# Reshaping a minibinder against a DinB-like protein

A lone tyrosine stands among the hydrophobic side chains and arginines of a largely helical site on a DinB-like domain-containing protein from Gemmataceae. This protein is the target for our 86-residue minibinder.

Target: MIASRIDAFLTRMQFARMYTLRILETIDPGDWFRVPPAGVTHVAWQVGHLAFAEFRLILERLCGHSPGDSIGFPAEFITWFGRDSIASADAASYPDVATIRAVFDGVHSATLREIRHCSESDLDLPPLSPHPICQTRAEVLDWASAHEMLHAGQIGLLRRQLGAKPIW

Starting binder: RKKKVKKIKDILDSEFDDLGEEADSGFDKGDLKLIKEAFEESLDEFIEFEPEDEEFFEKNLENFLYPFLTVIKMLKKYFLKKKKKK

Backbone model:
């Protein structure tokens, strides 16, 4: 089969996002900042972190974008939702749900647009900046959908811990 | 579909047991448990996805599983790299 690697990456990234969105639509926006008993995270952090990670892994590391450029990824998302951040139950310390969701959606749309223009021959080149584990751009793209599925599972766990009903 | 899911869970148990033997700290082993728990939750939810359409399930199972296999691959690389630091 001759389907491009780009098409495969797009399919898996779109599937992962569809899966995340189906879980999110069952969660009350008023619960996005709730941390379950003995928990360390909340839905808002997970969504903001997915936006942060997609921007860092793809738009920055593969495409050369920076926070605050035309993509519209706010630099404050690094502080709120970055790798070293801690989810706070104080909703007032964050932007509102609609703002987090808009960045999450916008980063994804931009990511798909950028990936559609990638050259097949470039996929075996290293990323523009080193990744601790991924040695090629193709590996970064594989990791991007895997990372989303991991966090989608964590959102599913949060959803159950907060008492939401099963998706079906 | 439940038989296939149980087989997948048994494979995941084995892969995470192997990863746990490579982990050299209680923190790393705690992280592995959380990751495994998230995979199992995702799998349980996926089996309820389009419950009357087995063709959908069979077609999309690979797209669903590939990311988790990628996570396992990346964790193996991470622990191998961590061992070399010692």
């Amino acid at each position: 089969m001759i389907a491009s690697r780009i098409d495969a990456f797009l399919t898996r990234m779109q599937f992962a996002r569809m899966y995340t969105l189906r879980i999110l639509e069952t969660i009350d926006p008023g619960d996005w900042f709730r941390v379950p008993p003995a928990g360390v995270t909340h839905v808002a952090w997970q969504v903001g972190h997915l936006a942060f990670a997609e921007f860092r892994l793809i738009l920055e590391r593969l495409c050369g974008h920076s926070p605050g450029d035309s993509i519209g990824f706010p630099a404050e998302f690094i502080t709120w939702f970055g790798r070293d951040s801690i989810a706070s139950a104080d909703a007032a310390s964050y932007p509102d749900v609609a703002t987090i969701r808009a960045v999450f959606d916008g980063v994804h749309s931009a990511t798909l647009r950028e990936i559609r223009h990638c050259s097949e021959s470039d996929l075996d080149l290293p990323p523009l900046s080193p990744h601790p584990i991924c040695q090629t751009r193709a590996e970064v793209l594989d990791w991007a959908s895997a990372h989303e599925m991991l966090h989608a599972g964590q959102i599913g766990l949060l959803r159950r811990q907060l008492g939401a009903k099963p998706i079906w | 579909r439940k038989k296939k899911v149980k087989k997948i869970k048994d494979i995941l148990d084995s892969e995470f047991d192997d990863l746990g033997e490579e982990a050299d700290s209680g923190f790393d082993k705690g992280d592995l448990k959380l990751i495994k728990e998230a995979f199992e939750e995702s799998l349980d939810e996926f089996i309820e996805f389009e419950p009357e359409d087995e063709e959908f399930f069979e077609k999309n199972l690979e797209n669903f599983l590939y990311p988790f296999l990628t996570v396992i691959k990346m964790l193996k690389k991470y622990f191998l790299k961590k061992k070399k630091k010692k």

All structures and binding effects here come from computation, not experiment.

The binder's second helix lies against target Y19, L150 and G153, while its third runs from target F15 past A146 to the loop holding I133. Mutations are always in the binder, and each mutant is compared with the template, the best design so far.

## F49H

F49H appears to impair predicted binding. Binder F49, on the second helix, rests against target M18, R22 and W168. Histidine is smaller and more polar, and may cover this patch less well, but the mutant yields no reliable pose to check.

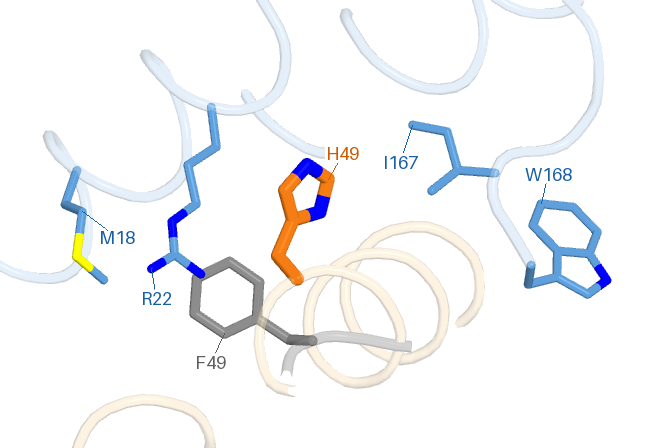
F49H near target M18, R22 and W168, with the old side chain gray, the new one orange and target residues blue. Only one of the repeated predictions is pictured each time, with dashes for its possible hydrogen bonds; the discussion ignores those that don't recur across predictions.

## F49D

Variant F49D, modelled against the target, loses affinity. Aspartate could in principle pair with target R22, yet the binder again cannot be placed with confidence. Both results suggest that this position benefits from a large nonpolar surface, so F49 stays.

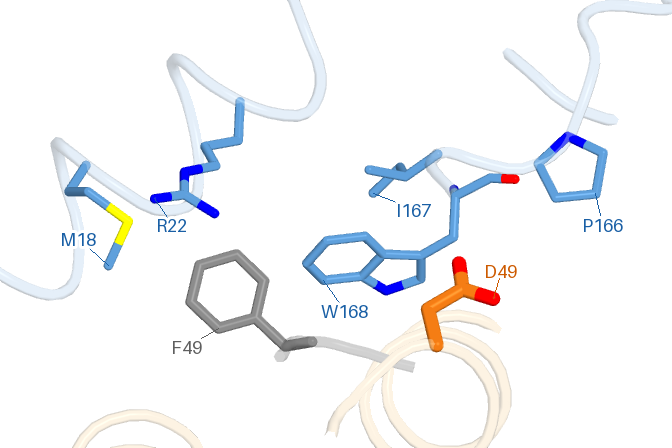
F49D, laid onto the template's pose, near target M18, R22 and W168.

## E50R

After E50R, the binder is expected to roughly match the template in affinity. The loop glutamate only grazes target R22, and arginine finds no lasting partner. Charge probably matters little this far toward the rim, and E50 stays.

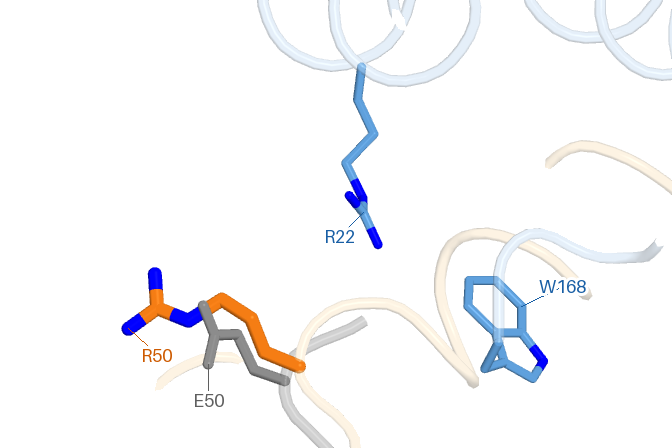
E50R near target R22 and W168.

## I35T, E41G and F46Y

The computed call for I35T, E41G and F46Y: binding is down. On the template's second helix, I35 contacts target L150, F46 brushes target F15 and Y19, and E41 lies along target G156 and L157 while forming a salt bridge with R160.

Threonine offers less hydrophobic surface, glycine removes the bridge and tends to destabilize helices, and tyrosine adds a hydroxyl. With three mutations and no dependable pose, the cause remains open.

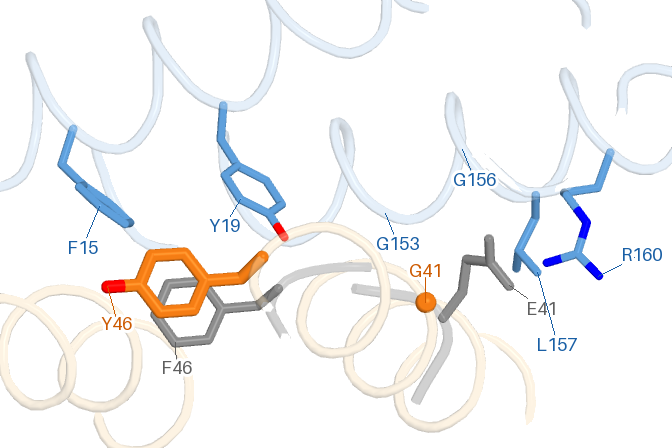
E41G and F46Y near target F15, Y19, L157 and R160.

## A38Q

A38Q appears to have no real effect on predicted binding. Binder A38 fits against target G153, whereas the longer glutamine only skims target L150 and Q154. Binder E41 loses its bridge to R160, while E45 and F46 gain packing. These changes may cancel, and the template keeps alanine.

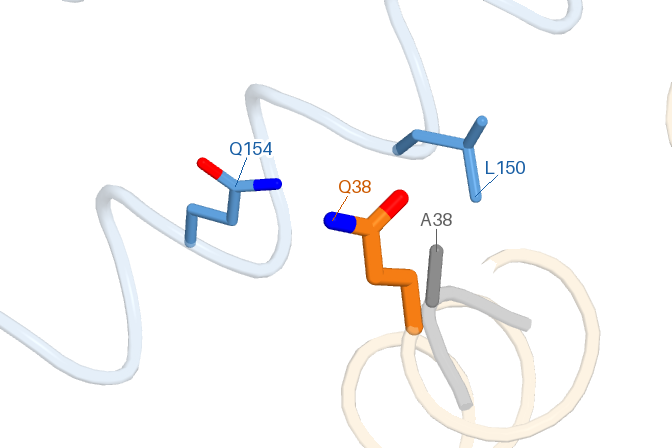
A38Q near target L150 and Q154, with the old binder laid onto the new pose.

## K77R

Variant K77R shows a computed gain in affinity. Lysine, on the third helix, already touches target I133 and forms a salt bridge with E139. Arginine keeps both contacts and adds a hydrogen bond to the I133 backbone, while binder K73 and M74 also engage E139.

The likely advantage is arginine's branched tip, which can serve an acid and a backbone carbonyl at once. This mutant becomes the template.

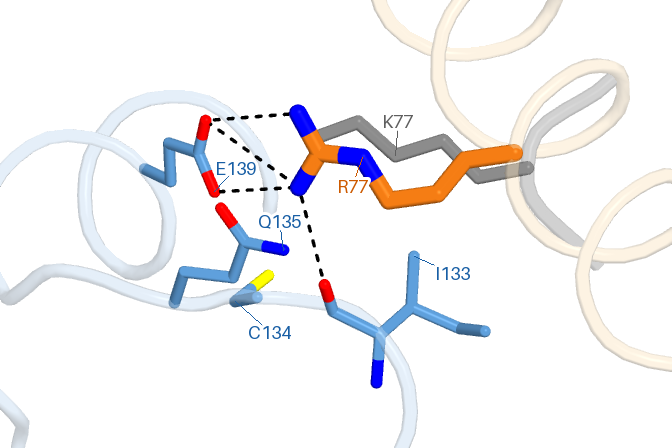
K77R near target I133, C134 and E139.

## S42I and P67H

After S42I and P67H, the binder is predicted to gain greatly in affinity over the template. On the second helix, serine hydrogen-bonds to target Y19 and the G153 backbone. Isoleucine trades those bonds for packing against Y19, M149 and G153, a largely nonpolar surface that suits it.

On the third helix, proline contacts target A146 and M149. Histidine retains both, reaches target R12 and S145, and hydrogen-bonds to S145 and the R12 backbone. Removing proline may also steady the helix. Neither mutation is tested alone, so they share the credit and enter the template together.

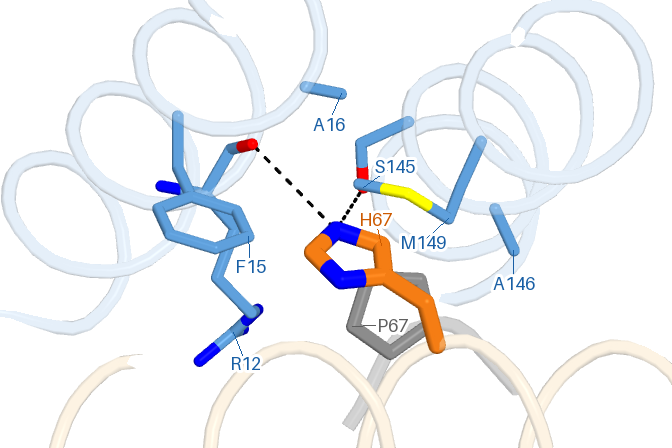
P67H near target R12, S145, A146 and M149.

## I35D, V71F and M74F

The prediction for I35D, V71F and M74F: binding is sharply down. Aspartate gives up isoleucine's packing against target L150 and puts a charge beside a hydrophobic residue.

On the third helix, F71 adds target L150 to valine's contacts with W143 and A146. F74 adds target E139 and D142 to methionine's contacts with I133, C134 and W143. The misplaced charge or crowding by two rings could outweigh this extra reach, and the template is unchanged.

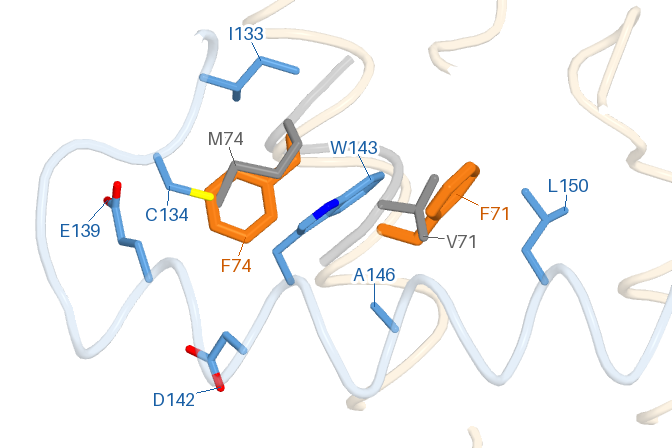
V71F and M74F near target I133, W143, A146 and L150.

## F46V and N60D

F46V and N60D appear to leave predicted binding about where it is. In the current template, F46 has no steady partner, whereas valine reaches target Y19. On the third helix, D60 keeps asparagine's contact with target F15 and hydrogen-bonds to Y19.

Binder I42 and E45, however, lose their packing and hydrogen bond with Y19, respectively. The tyrosine seems merely to exchange partners, and neither mutation is adopted.

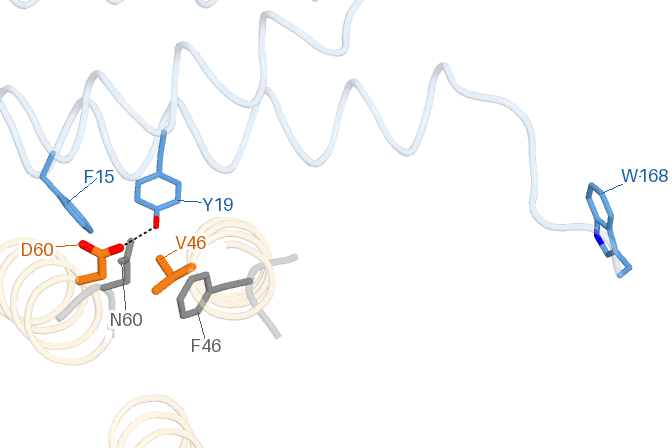
F46V and N60D near target F15 and Y19.

## Y66D

Variant Y66D shows essentially no change in modelled affinity. Tyrosine, on the third helix, lies against target R12 and D142 and hydrogen-bonds to both. Aspartate substitutes a salt bridge with R12, and binder H67 loses its bond to S145. Charge pairing may just offset these losses, so Y66 stays.

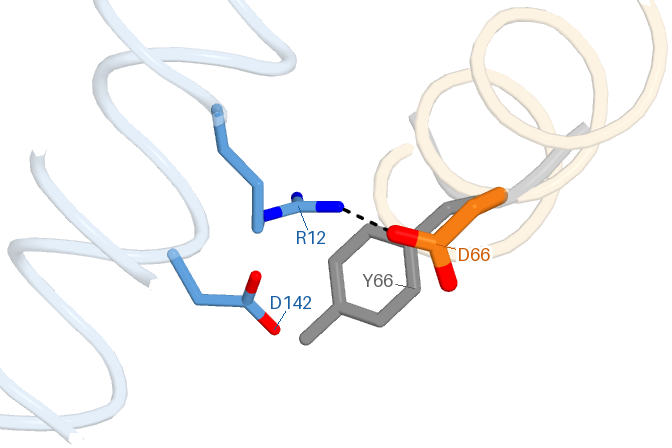
Y66D near target R12 and D142.

## I35D and M74F

After I35D and M74F, the binder is expected to fall far below the template in affinity. F74 again extends methionine's contacts to target E139, but D35 makes no stable contact in place of isoleucine's with L150. The pose shifts, and binder A38 and E41 lose packing around target G153, G156 and R160.

A large loss therefore does not require V71F. The disruption along the second helix points toward I35D, though this pair cannot prove it.

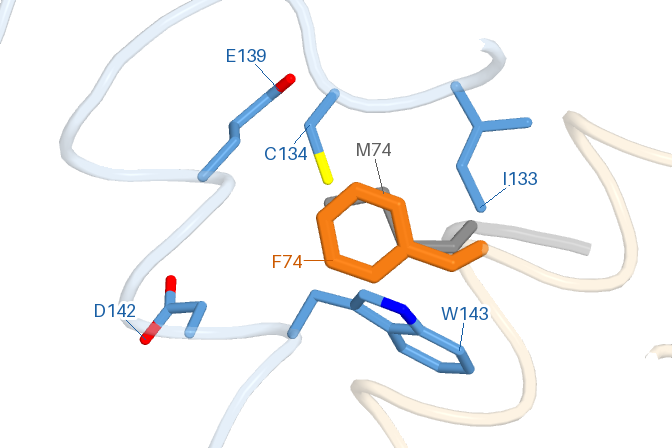
M74F near target I133, C134, E139 and W143.

## K81I

The computed call for K81I: binding is flat. Lysine, late in the third helix, hydrogen-bonds to the backbone of target P132. Isoleucine cannot do so and barely reaches P132 and I133. This peripheral bond seems to be worth little, and K81 stays.

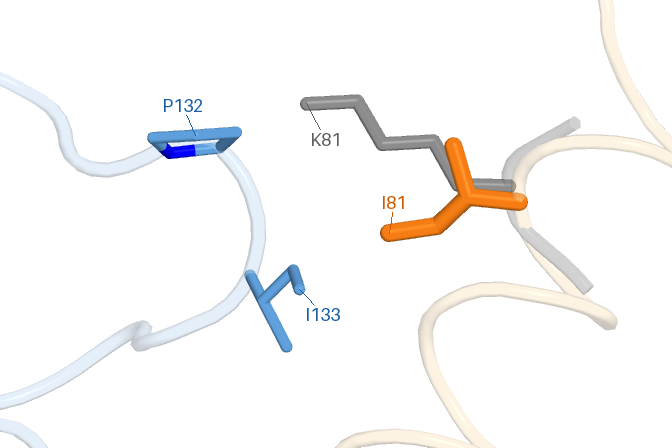
K81I near target P132 and I133.

## F39V, Y66R and Y78H

F39V, Y66R and Y78H appear to impair predicted binding severely. Shrinking F39 on the second helix nearly removes its contact with target L150. R66 abandons tyrosine's bonds to target R12 and D142 and brings a like charge close to R12. H78 keeps tyrosine's contact with target I133 and adds a hydrogen bond to the P132 backbone.

Lost packing and charge repulsion are both plausible causes, but they cannot be separated here. The template stands.

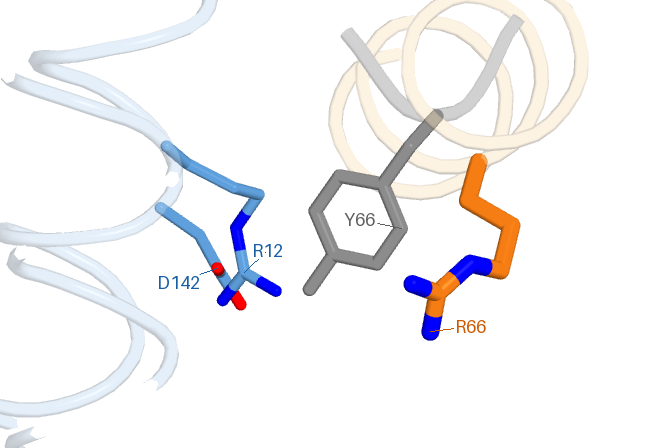
Y66R near target R12 and D142.

## F46L

Variant F46L has about the same computed affinity as the template. Like valine, leucine gains the contact with target Y19 that phenylalanine lacks. Elsewhere, binder E41 bridges to target R159, but E45 loses its bond to Y19 and E48 its bridge to R160. The exchange seems even, and the mutation is not kept.

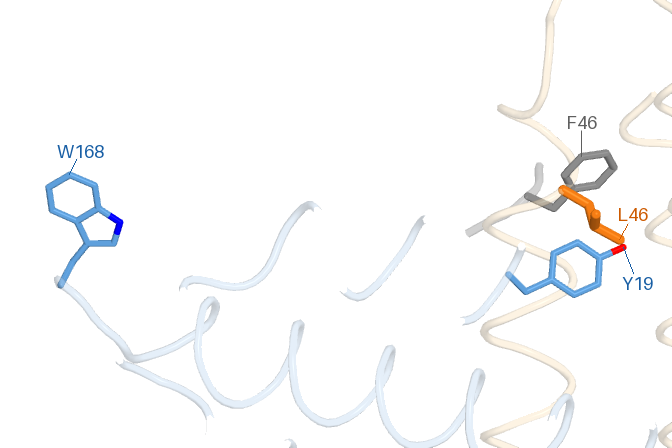
F46L near target Y19 and W168.

## F46V, N63M and M74F

After F46V, N63M and M74F, the binder is predicted to gain affinity over the template. V46 picks up target Y19, and F74 adds target E139 to methionine's contacts. On the third helix, N63 touches only target F15, while the longer, nonpolar M63 spreads across T11, R12 and F15.

N63M is the only mutation not tried before, but it is not isolated, so the gain belongs to the trio. F74 evidently can be accommodated, which strengthens the suspicion of I35D in the earlier losses. All three are carried forward.

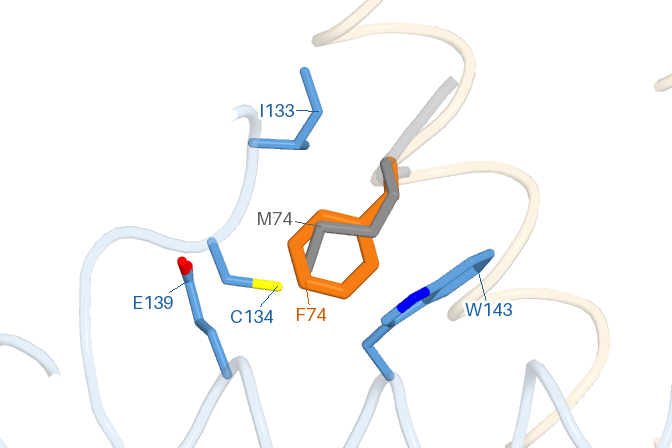
M74F near target I133, C134, E139 and W143.

## What this target wants

The best design combines S42I, F46V, N63M, P67H, M74F and K77R. It has a confidently modelled interface and is predicted to bind far better than the starting binder.

Final binder: RKKKVKKIKDILDSEFDDLGEEADSGFDKGDLKLIKEAFEEILDEVIEFEPEDEEFFEKNLEMFLYHFLTVIKFLKRYFLKKKKKK

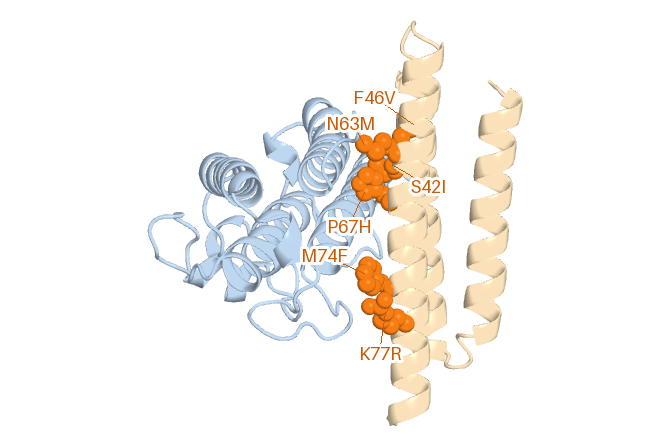
The final complex, with the target pale blue, the binder pale orange and side chains that differ from the start as orange spheres.

Along the binder's second helix, the predictions favor hydrophobic residues: I35 and F39 against target L150, I42 against Y19 and M149, and phenylalanine at 49 beside R22. Position 46 tolerates several nonpolar side chains. Acidic E41 and E45 complement the target's nearby arginines.

Along the third helix, they favor M63 over target F15, H67 hydrogen-bonding between R12 and S145, and F74 against I133 and W143, though each is supported only in combination. The best isolated evidence is for arginine at 77, which engages target E139 and the I133 backbone. Positions 38, 50 and 81 tolerate the mutations tried, and 66 accepts tyrosine or aspartate.

The predictions argue against histidine or aspartate at 49. Less directly, they warn against a polar residue at 35, a smaller one at 39, glycine at 41 and a positive charge at 66 facing target R12.